# Mutating a minibinder against a Chloroflexota restriction endonuclease domain-containing protein

Target sequence: MVREIVDERQLSGAMSRPSAKVYEDAHLQAVRNIAEQLFPFPTPDYPHFRTFVNEPETEQKIYTNYGRELEPDIVVLQWPEKLPVMLAEVVTPDMLTDDNAENVWAIEARLEGVQFFLYVPAGHAAQAKRLLKKAKIKDVAVRTWRNITGLKTIDINPLR

Starting binder sequence: MSLKEKLEAYEKALKEYALELGMSGEEAIEAIIREHLEENKDKEPDMRQLFAYIAFVFLIRIAKKLGIKVDKSKALERLEELIEEADQ

Computed backbone of the complex, before any changes:
């Protein structure tokens, strides 16, 4: 199904479909900002790390040890070995679902030797924690983001 | 310092704290990360956090290689508490 993407201002207060486009734009900008600000590899301290961003198009897939393909929003590899070091998923409110927690985040969080980060929208930390607990996901660094430049706002604790 | 040198330093410290001094894997990792955060205290908070998570990843890998048991969830919780303390 193809959706026409429209200006948020044109749709203020009227339609539910435009919410998907608004979320897609917000997601893309959040992923870019988080990657640039918080995962800016390579750095002088880690010249052998490289950050890849899988939005809007896939740049770097990763694989579980049993061959399942994953496309986290942000991937940090030890280069040139291409060994994952850190992964991040950036979620919009519509992505806070049991299906994503159970079928995506749980798998990413269980990757050995890798730190998984979940960036959730400001105000949704409690919802994210409930989803993570229900899916039995323990090894996640949970952070918040909001629609501002720099994304220097609130970290939240992982599940207690 | 090169990546190889960093990894060798982490392994040496982890052996000292966990195997020689008898700290739990979680305690040993915490001690090393505390030193790491102090060494990086002049960096921007986001970079200090980032480098602490990198050290954590490597310490978890090294602990596994050395047979040192670590409850990663507990260690991660402590790491995040240390990061919050360091950013004050």
């Amino acid at each position: 199904m193809v959706r026409e993407i429209v200006d948020e201002r044109q749709l203020s207060g009227a339609m539910s479909r435009p919410s998907a486009k608004v979320y897609e734009d917000a997601h893309l900008q959040a992923v870019r900002n988080i990657a640039e600000q918080l995962f800016p590899f390579p750095t002088p301290d880690y010249p052998h790390f490289r950050t890849f961003v899988n939005e809007p198009e896939t740049e770097q897939k990763i694989y579980t040890n049993y061959g399942r393909e994953l496309e986290p929003d942000i991937v940090v590899l030890q280069w040139p070995e291409k060994l994952p070091v850190m992964l991040a998923e950036v979620v919009t409110p519509d992505m806070l679902t049991d299906d994503n927690a159970e079928n995506v985040w749980a798998i990413e969080a269980r990757l050995e030797g890798v730190q998984f980060f979940l960036y959730v929208p400001a105000g949704h930390a409690a919802q994210a924690k409930r989803l993570l607990k229900k899916a039995k996901i323990k090894d996640v660094a949970v952070r918040t983001w909001r629609n501002i430049t720099g994304l220097k706002t609130i970290d939240i604790n992982p599940l207690r | 310092m090169s990546l190889k040198e960093k990894l060798e330093a982490y392994e040496k410290a982890l052996k000292e704290y966990a195997l020689e001094l008898g700290m739990s894997g979680e305690e040993a990792i915490e001690a090393i990360i505390r030193e790491h955060l102090e060494e990086n205290k002049d960096k921007e908070p986001d970079m200090r956090q980032l480098f602490a998570y990198i050290a954590f990843v490597f310490l978890i890998r090294i602990a596994k290689k050395l047979g040192i048991k670590v409850d990663k969830s507990k260690a991660l919780e402590r790491l995040e508490e240390l990061i919050e303390e360091a950013d004050q």

All structures and effects on binding described here come from computation, not from experiment.

## Helix 1 and the target's D45–Y46 loop

How does the binder mutation K6Y compare with the starting design, the first reference?

Result: It brings a large predicted loss. The lysine hydrogen-bonds to the backbone of target D45 and rests against target Y46. Tyrosine keeps neither contact, suggesting that a long, flexible donor suits this spot better than a rigid ring.

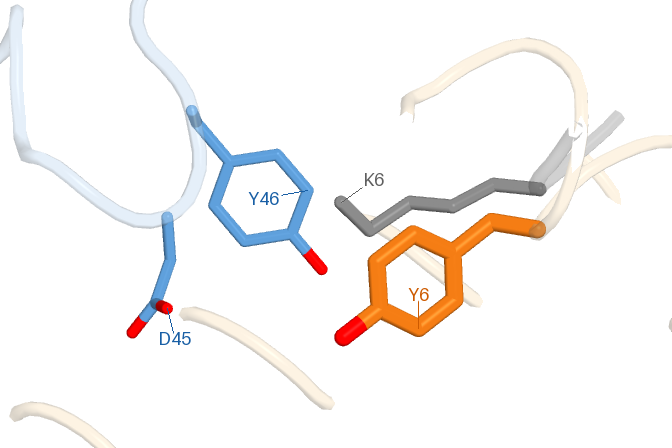
K6Y beside target D45 and Y46, with the old side chain gray, the new one orange and target residues blue. Each close-up shows one of several predicted models, with close polar atoms joined by dashes; a bond that most other predictions lack is treated as absent in the text.

What about K6W together with E77I?

Result: The mutant underperforms in silico. Tryptophan still meets target Y46 but lacks the bond to D45, and binder position 77 has no lasting contact either way. The missing bond may matter, though the two mutations cannot be separated.

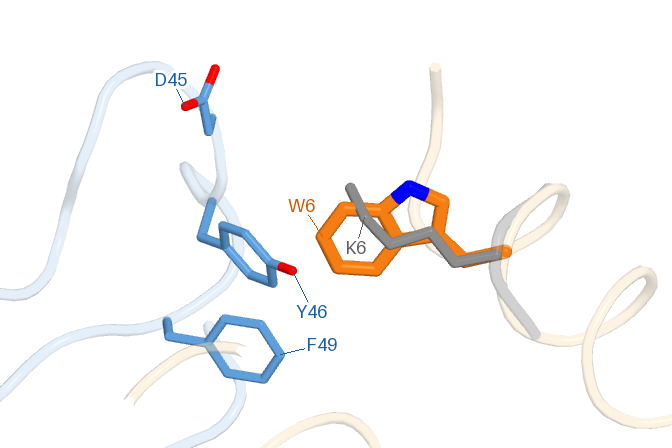
K6W with target D45, Y46 and F49.

## Helix 3 and its surroundings

What does L50V do in helix 3?

Result: It gives a predicted gain and becomes the reference. Valine keeps target F41 and M86 and trades F39 for L38, while binder F51 now reaches target F41. A β-branched side chain may let the helix settle better on this hydrophobic patch.

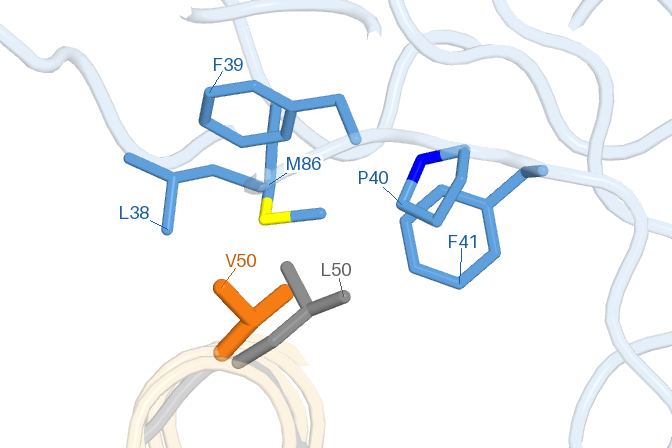
L50V among target L38, F39, P40, F41 and M86.

How do K64E and E81Y fare together?

Result: The pair causes a predicted loss. Binder K64 forms a salt bridge with target E112, and glutamate puts a like charge there instead. Binder position 81 stays out of steady contact, so repulsion is the likelier cause.

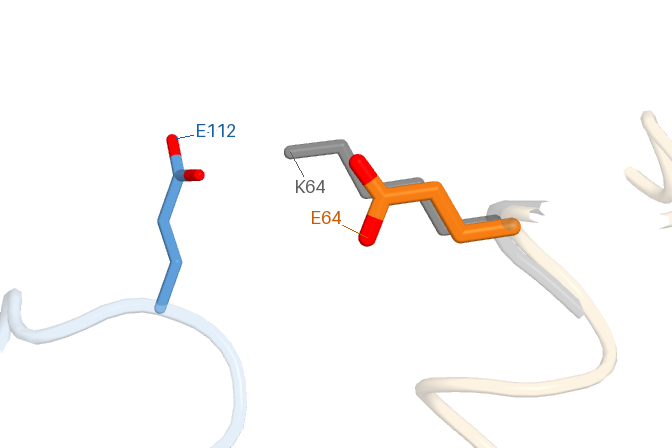
K64E near target E112.

What follows from F51Y with K72R?

Result: This mutant outperforms the reference in silico, and both mutations are carried forward. Tyrosine preserves the ring's packing on target F41, D45 and Y46 and adds hydrogen bonds to T43 and D45. Arginine retains lysine's contacts with target D139 and the V114 backbone, adding a bond to Q115. Either could be responsible.

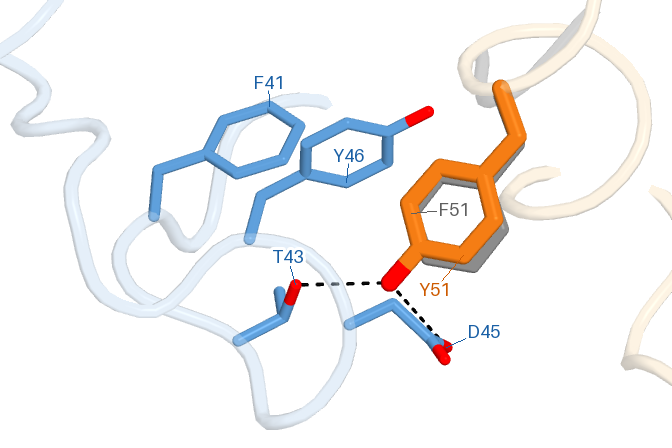
F51Y with target F41, T43, D45 and Y46.

How does I60Y affect the design?

Result: A loss is predicted. The isoleucine has no steady target contact, and tyrosine only grazes target E112. Meanwhile binder R72 loses its bond to the target V114 backbone and binder V57 leaves target V85, so the added bulk may disturb its neighbors.

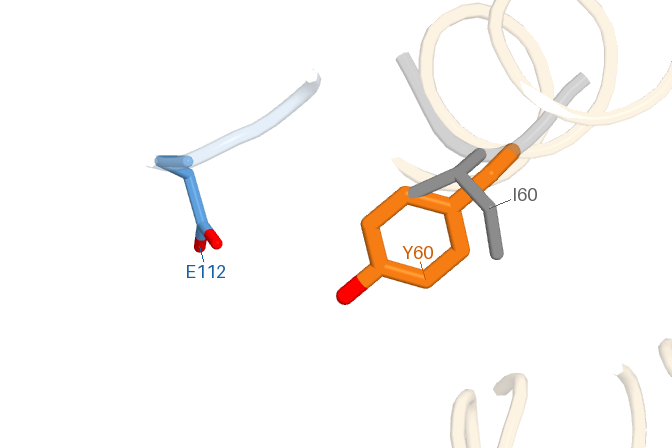
I60Y near target E112.

What happens with L3H and I54W?

Result: The mutant underperforms by a wide margin in silico. Binder L3 only brushes target Q78, whereas histidine lies against target H48 and F49. Tryptophan loses isoleucine's contact with target F41, and binder Y51 loses both hydrogen bonds. Crowding at position 54 is plausible, but L3H may contribute.

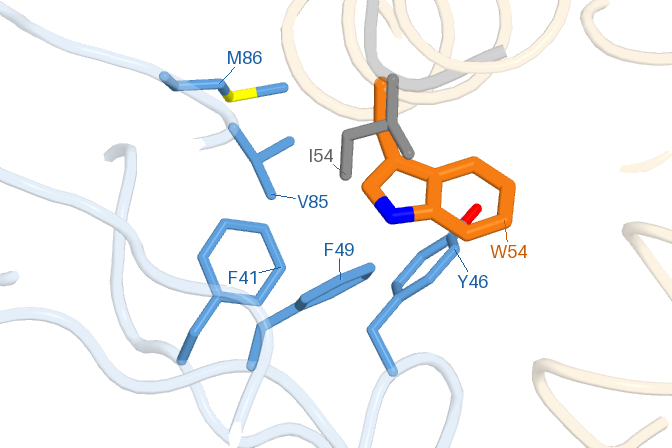
I54W among target F41, Y46, F49, V85 and M86.

Where does A9K with V50I stand?

Result: It yields a predicted gain and becomes the reference. Isoleucine keeps valine's contacts with target L38, F41 and M86 and adds F39 and F117, while binder D46 gains a bond to target Q37. Fuller packing from a side chain that is still β-branched probably helps. Binder position 9 makes no steady contact, but A9K is not tested alone.

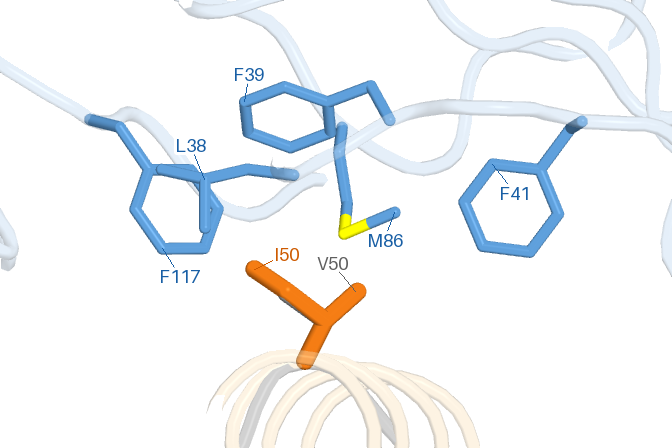
V50I among target L38, F39, F41, M86 and F117.

What is the effect of F56Q?

Result: The predicted loss is large. Phenylalanine only skims target Q115 and glutamine has no steady contact, yet the binder shifts position. Binder K6 leaves target Y46, and binder D46 and Y51 lose bonds to target Q37 and D45. The ring may support the binder's own fold, since its direct contact explains little.

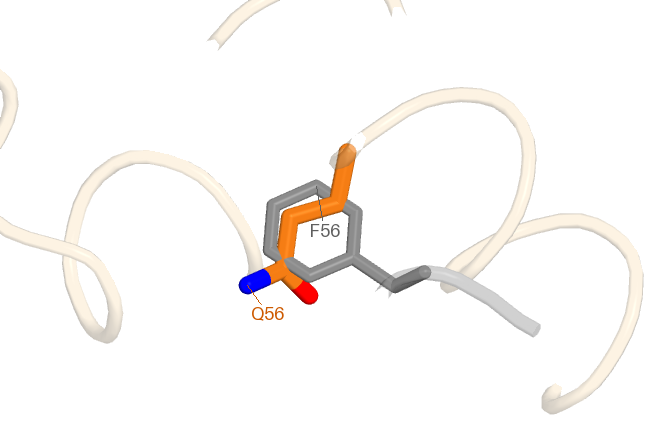
F56Q with the old binder laid onto the new pose and no target residue close enough to draw.

## Helices 3 and 4 along the target's strands

How does E84L in helix 4 compare?

Result: Predicted binding is essentially unchanged, and the reference stays. Leucine sits against target P158, which glutamate hardly reaches, but this added nonpolar contact seems to count for little.

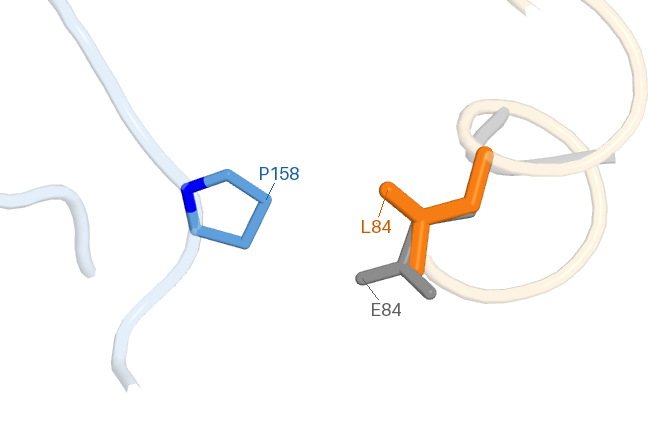
E84L beside target P158.

What comes of Y53M with I54V?

Result: Together they produce a predicted loss. Methionine keeps target Q115 and F117 but gives up tyrosine's contact with A141 and hydrogen bond to R143. The shorter valine no longer reaches target F41. Both mutations thin the central packing, and either may contribute.

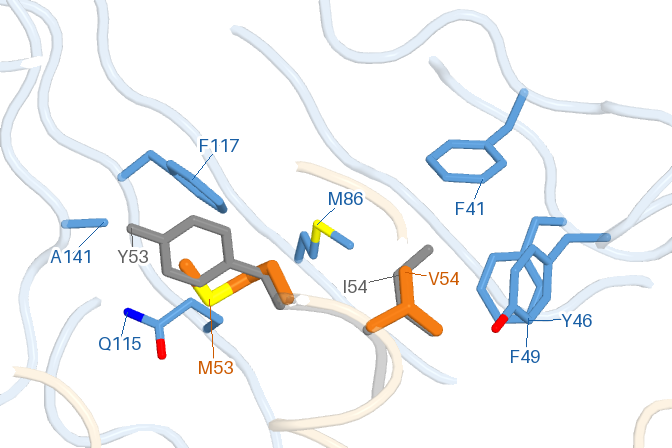
Y53M and I54V with target F41, Y46, F49, M86, Q115, F117 and A141.

What does S73H do?

Result: The mutant ties with the reference in silico and is not kept. Like serine, histidine touches target K138 and bonds to target D139 through its own backbone, which needs no particular side chain.

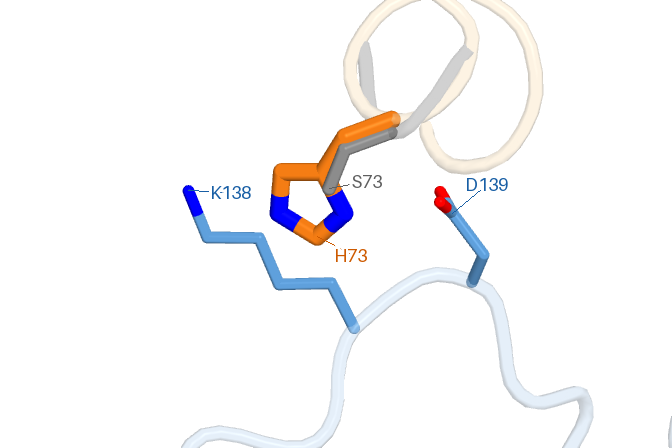
S73H with target K138 and D139.

How does Y53I fare alone?

Result: It underperforms in silico. Like methionine, isoleucine holds target Q115 and F117 but loses A141 and the bond to R143. Binder Q49 bonds to target R143 instead, apparently without compensating. Tyrosine's reach and hydroxyl seem to suit this partly polar surface.

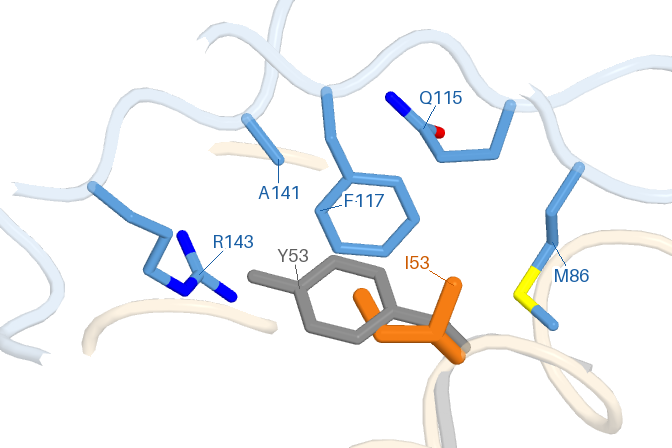
Y53I with target M86, Q115, F117, A141 and R143.

## The aromatic patch and its polar rim

What does F58W bring?

Result: A large loss is predicted. Phenylalanine lies against target F49 and Q78, while tryptophan keeps F49 and exchanges Q78 for Y46. Binder D46 also loses its bond to target Q37. Despite new contacts elsewhere, the larger ring probably fits less well.

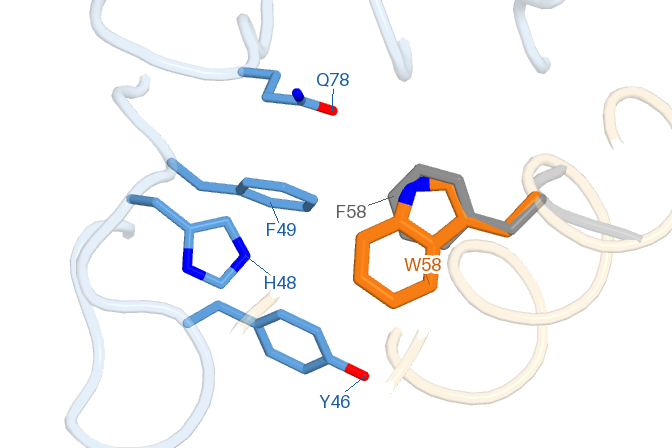
F58W with target Y46, H48, F49 and Q78.

What happens on reverting position 51 with Y51F?

Result: There is no clear predicted change, and the reference keeps tyrosine. The bonds to target T43 and D45 vanish, but packing on F41, D45 and Y46 remains. The ring seems to matter more than the hydroxyl, hinting that K72R supplied the earlier gain, although the background has since changed.

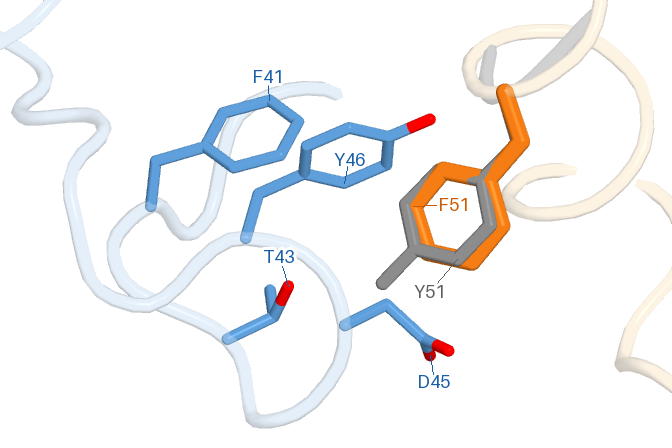
Y51F with target F41, T43, D45 and Y46.

How do I54F and L76G perform together?

Result: They fall far short of the reference in silico. Phenylalanine keeps isoleucine's contacts and adds target V76 and V85, but binder F58 and R61 lose target Q78. Glycine removes leucine's packing on target D139 and V140 and may weaken helix 4. The loss cannot be assigned to either alone.

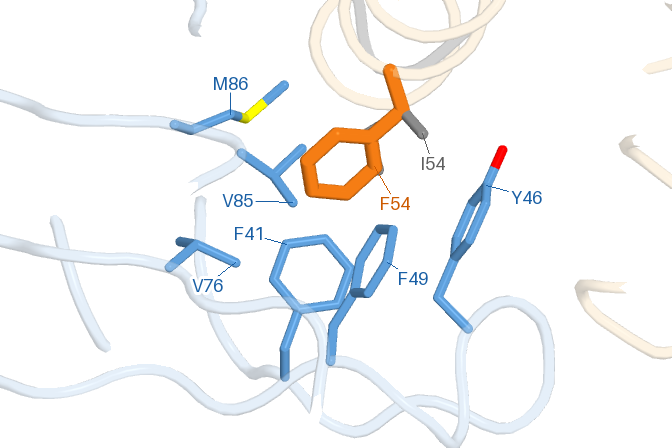
I54F among target F41, Y46, F49, V76, V85 and M86.

What is the outcome of K43A with E80R?

Result: The mutant suffers a large predicted loss. Two salt bridges disappear: binder K43 with target D45, and binder E80 with target R143. Alanine makes no steady contact, and arginine bonds instead to the backbone of target K138 and V140, apparently a poor exchange for the charge pairs.

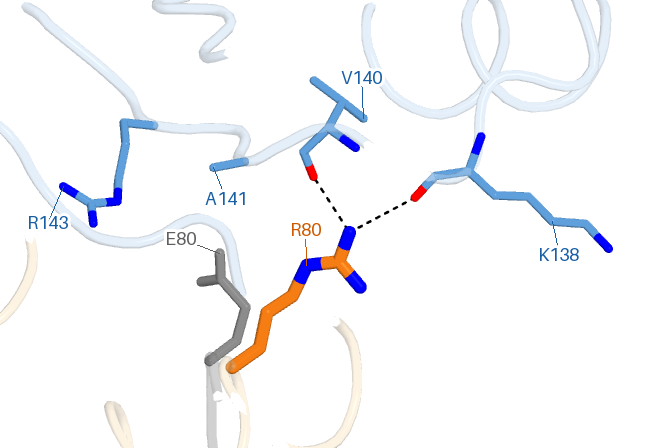
E80R with target K138, V140, A141 and R143.

How does K6R with R61A compare?

Result: It underperforms badly in silico. Arginine at binder position 6 preserves lysine's contacts with target D45 and Y46. Alanine, however, erases binder R61's hydrogen bonds to target Q78 and the backbone of P84 and G113, making R61A the likelier cause.

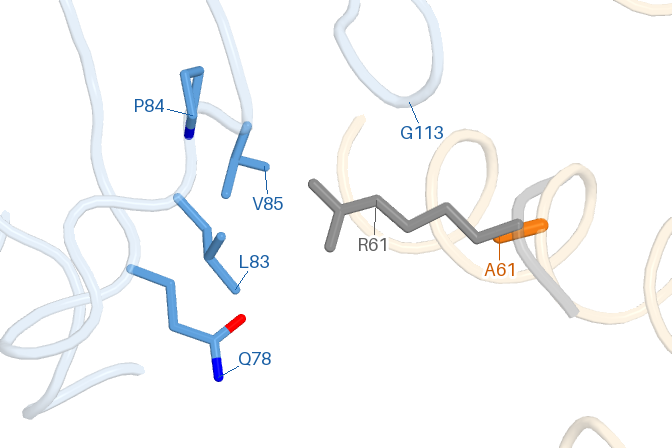
R61A with target Q78, L83, P84, V85 and G113.

## What the target wants

The best design carries A9K, L50I, F51Y and K72R. It far outperforms the start in silico, and its interface is predicted with confidence.

Final binder sequence: MSLKEKLEKYEKALKEYALELGMSGEEAIEAIIREHLEENKDKEPDMRQIYAYIAFVFLIRIAKKLGIKVDRSKALERLEELIEEADQ

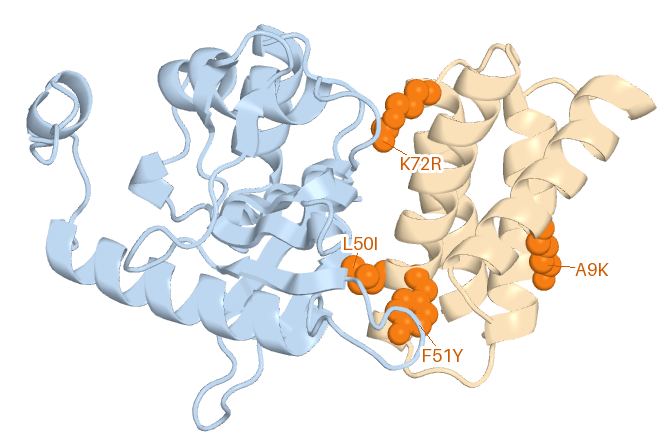
The final complex, with the target pale blue, the binder pale orange and side chains that differ from the start as orange spheres.

The predictions favor a closely fitted hydrophobic center on helix 3. Binder position 50 suits a β-branched residue against target L38, F39, F41, M86 and F117, with isoleucine in the best design. Position 51 accepts phenylalanine or tyrosine, 53 prefers tyrosine reaching target R143, and 58 prefers phenylalanine to tryptophan beside target F49. Isoleucine looks safest at 54, although its replacements all come paired with other mutations.

Around this center, the predictions favor long hydrogen-bond donors: binder K6 at the target D45 backbone, R61 at target Q78, P84 and G113, and R72 at target V114 and Q115. They also favor keeping binder L76 against target V140 and, on the evidence of double mutants, the salt bridges from binder K43, K64 and E80 to target D45, E112 and R143, respectively.

Binder positions 73 and 84 tolerate the substitutions tried. The predictions argue against aromatic rings at 6 and 60, extra bulk at 54 and 58, charge reversals at the rim, and swapping binder F56 for glutamine, however little it touches the target.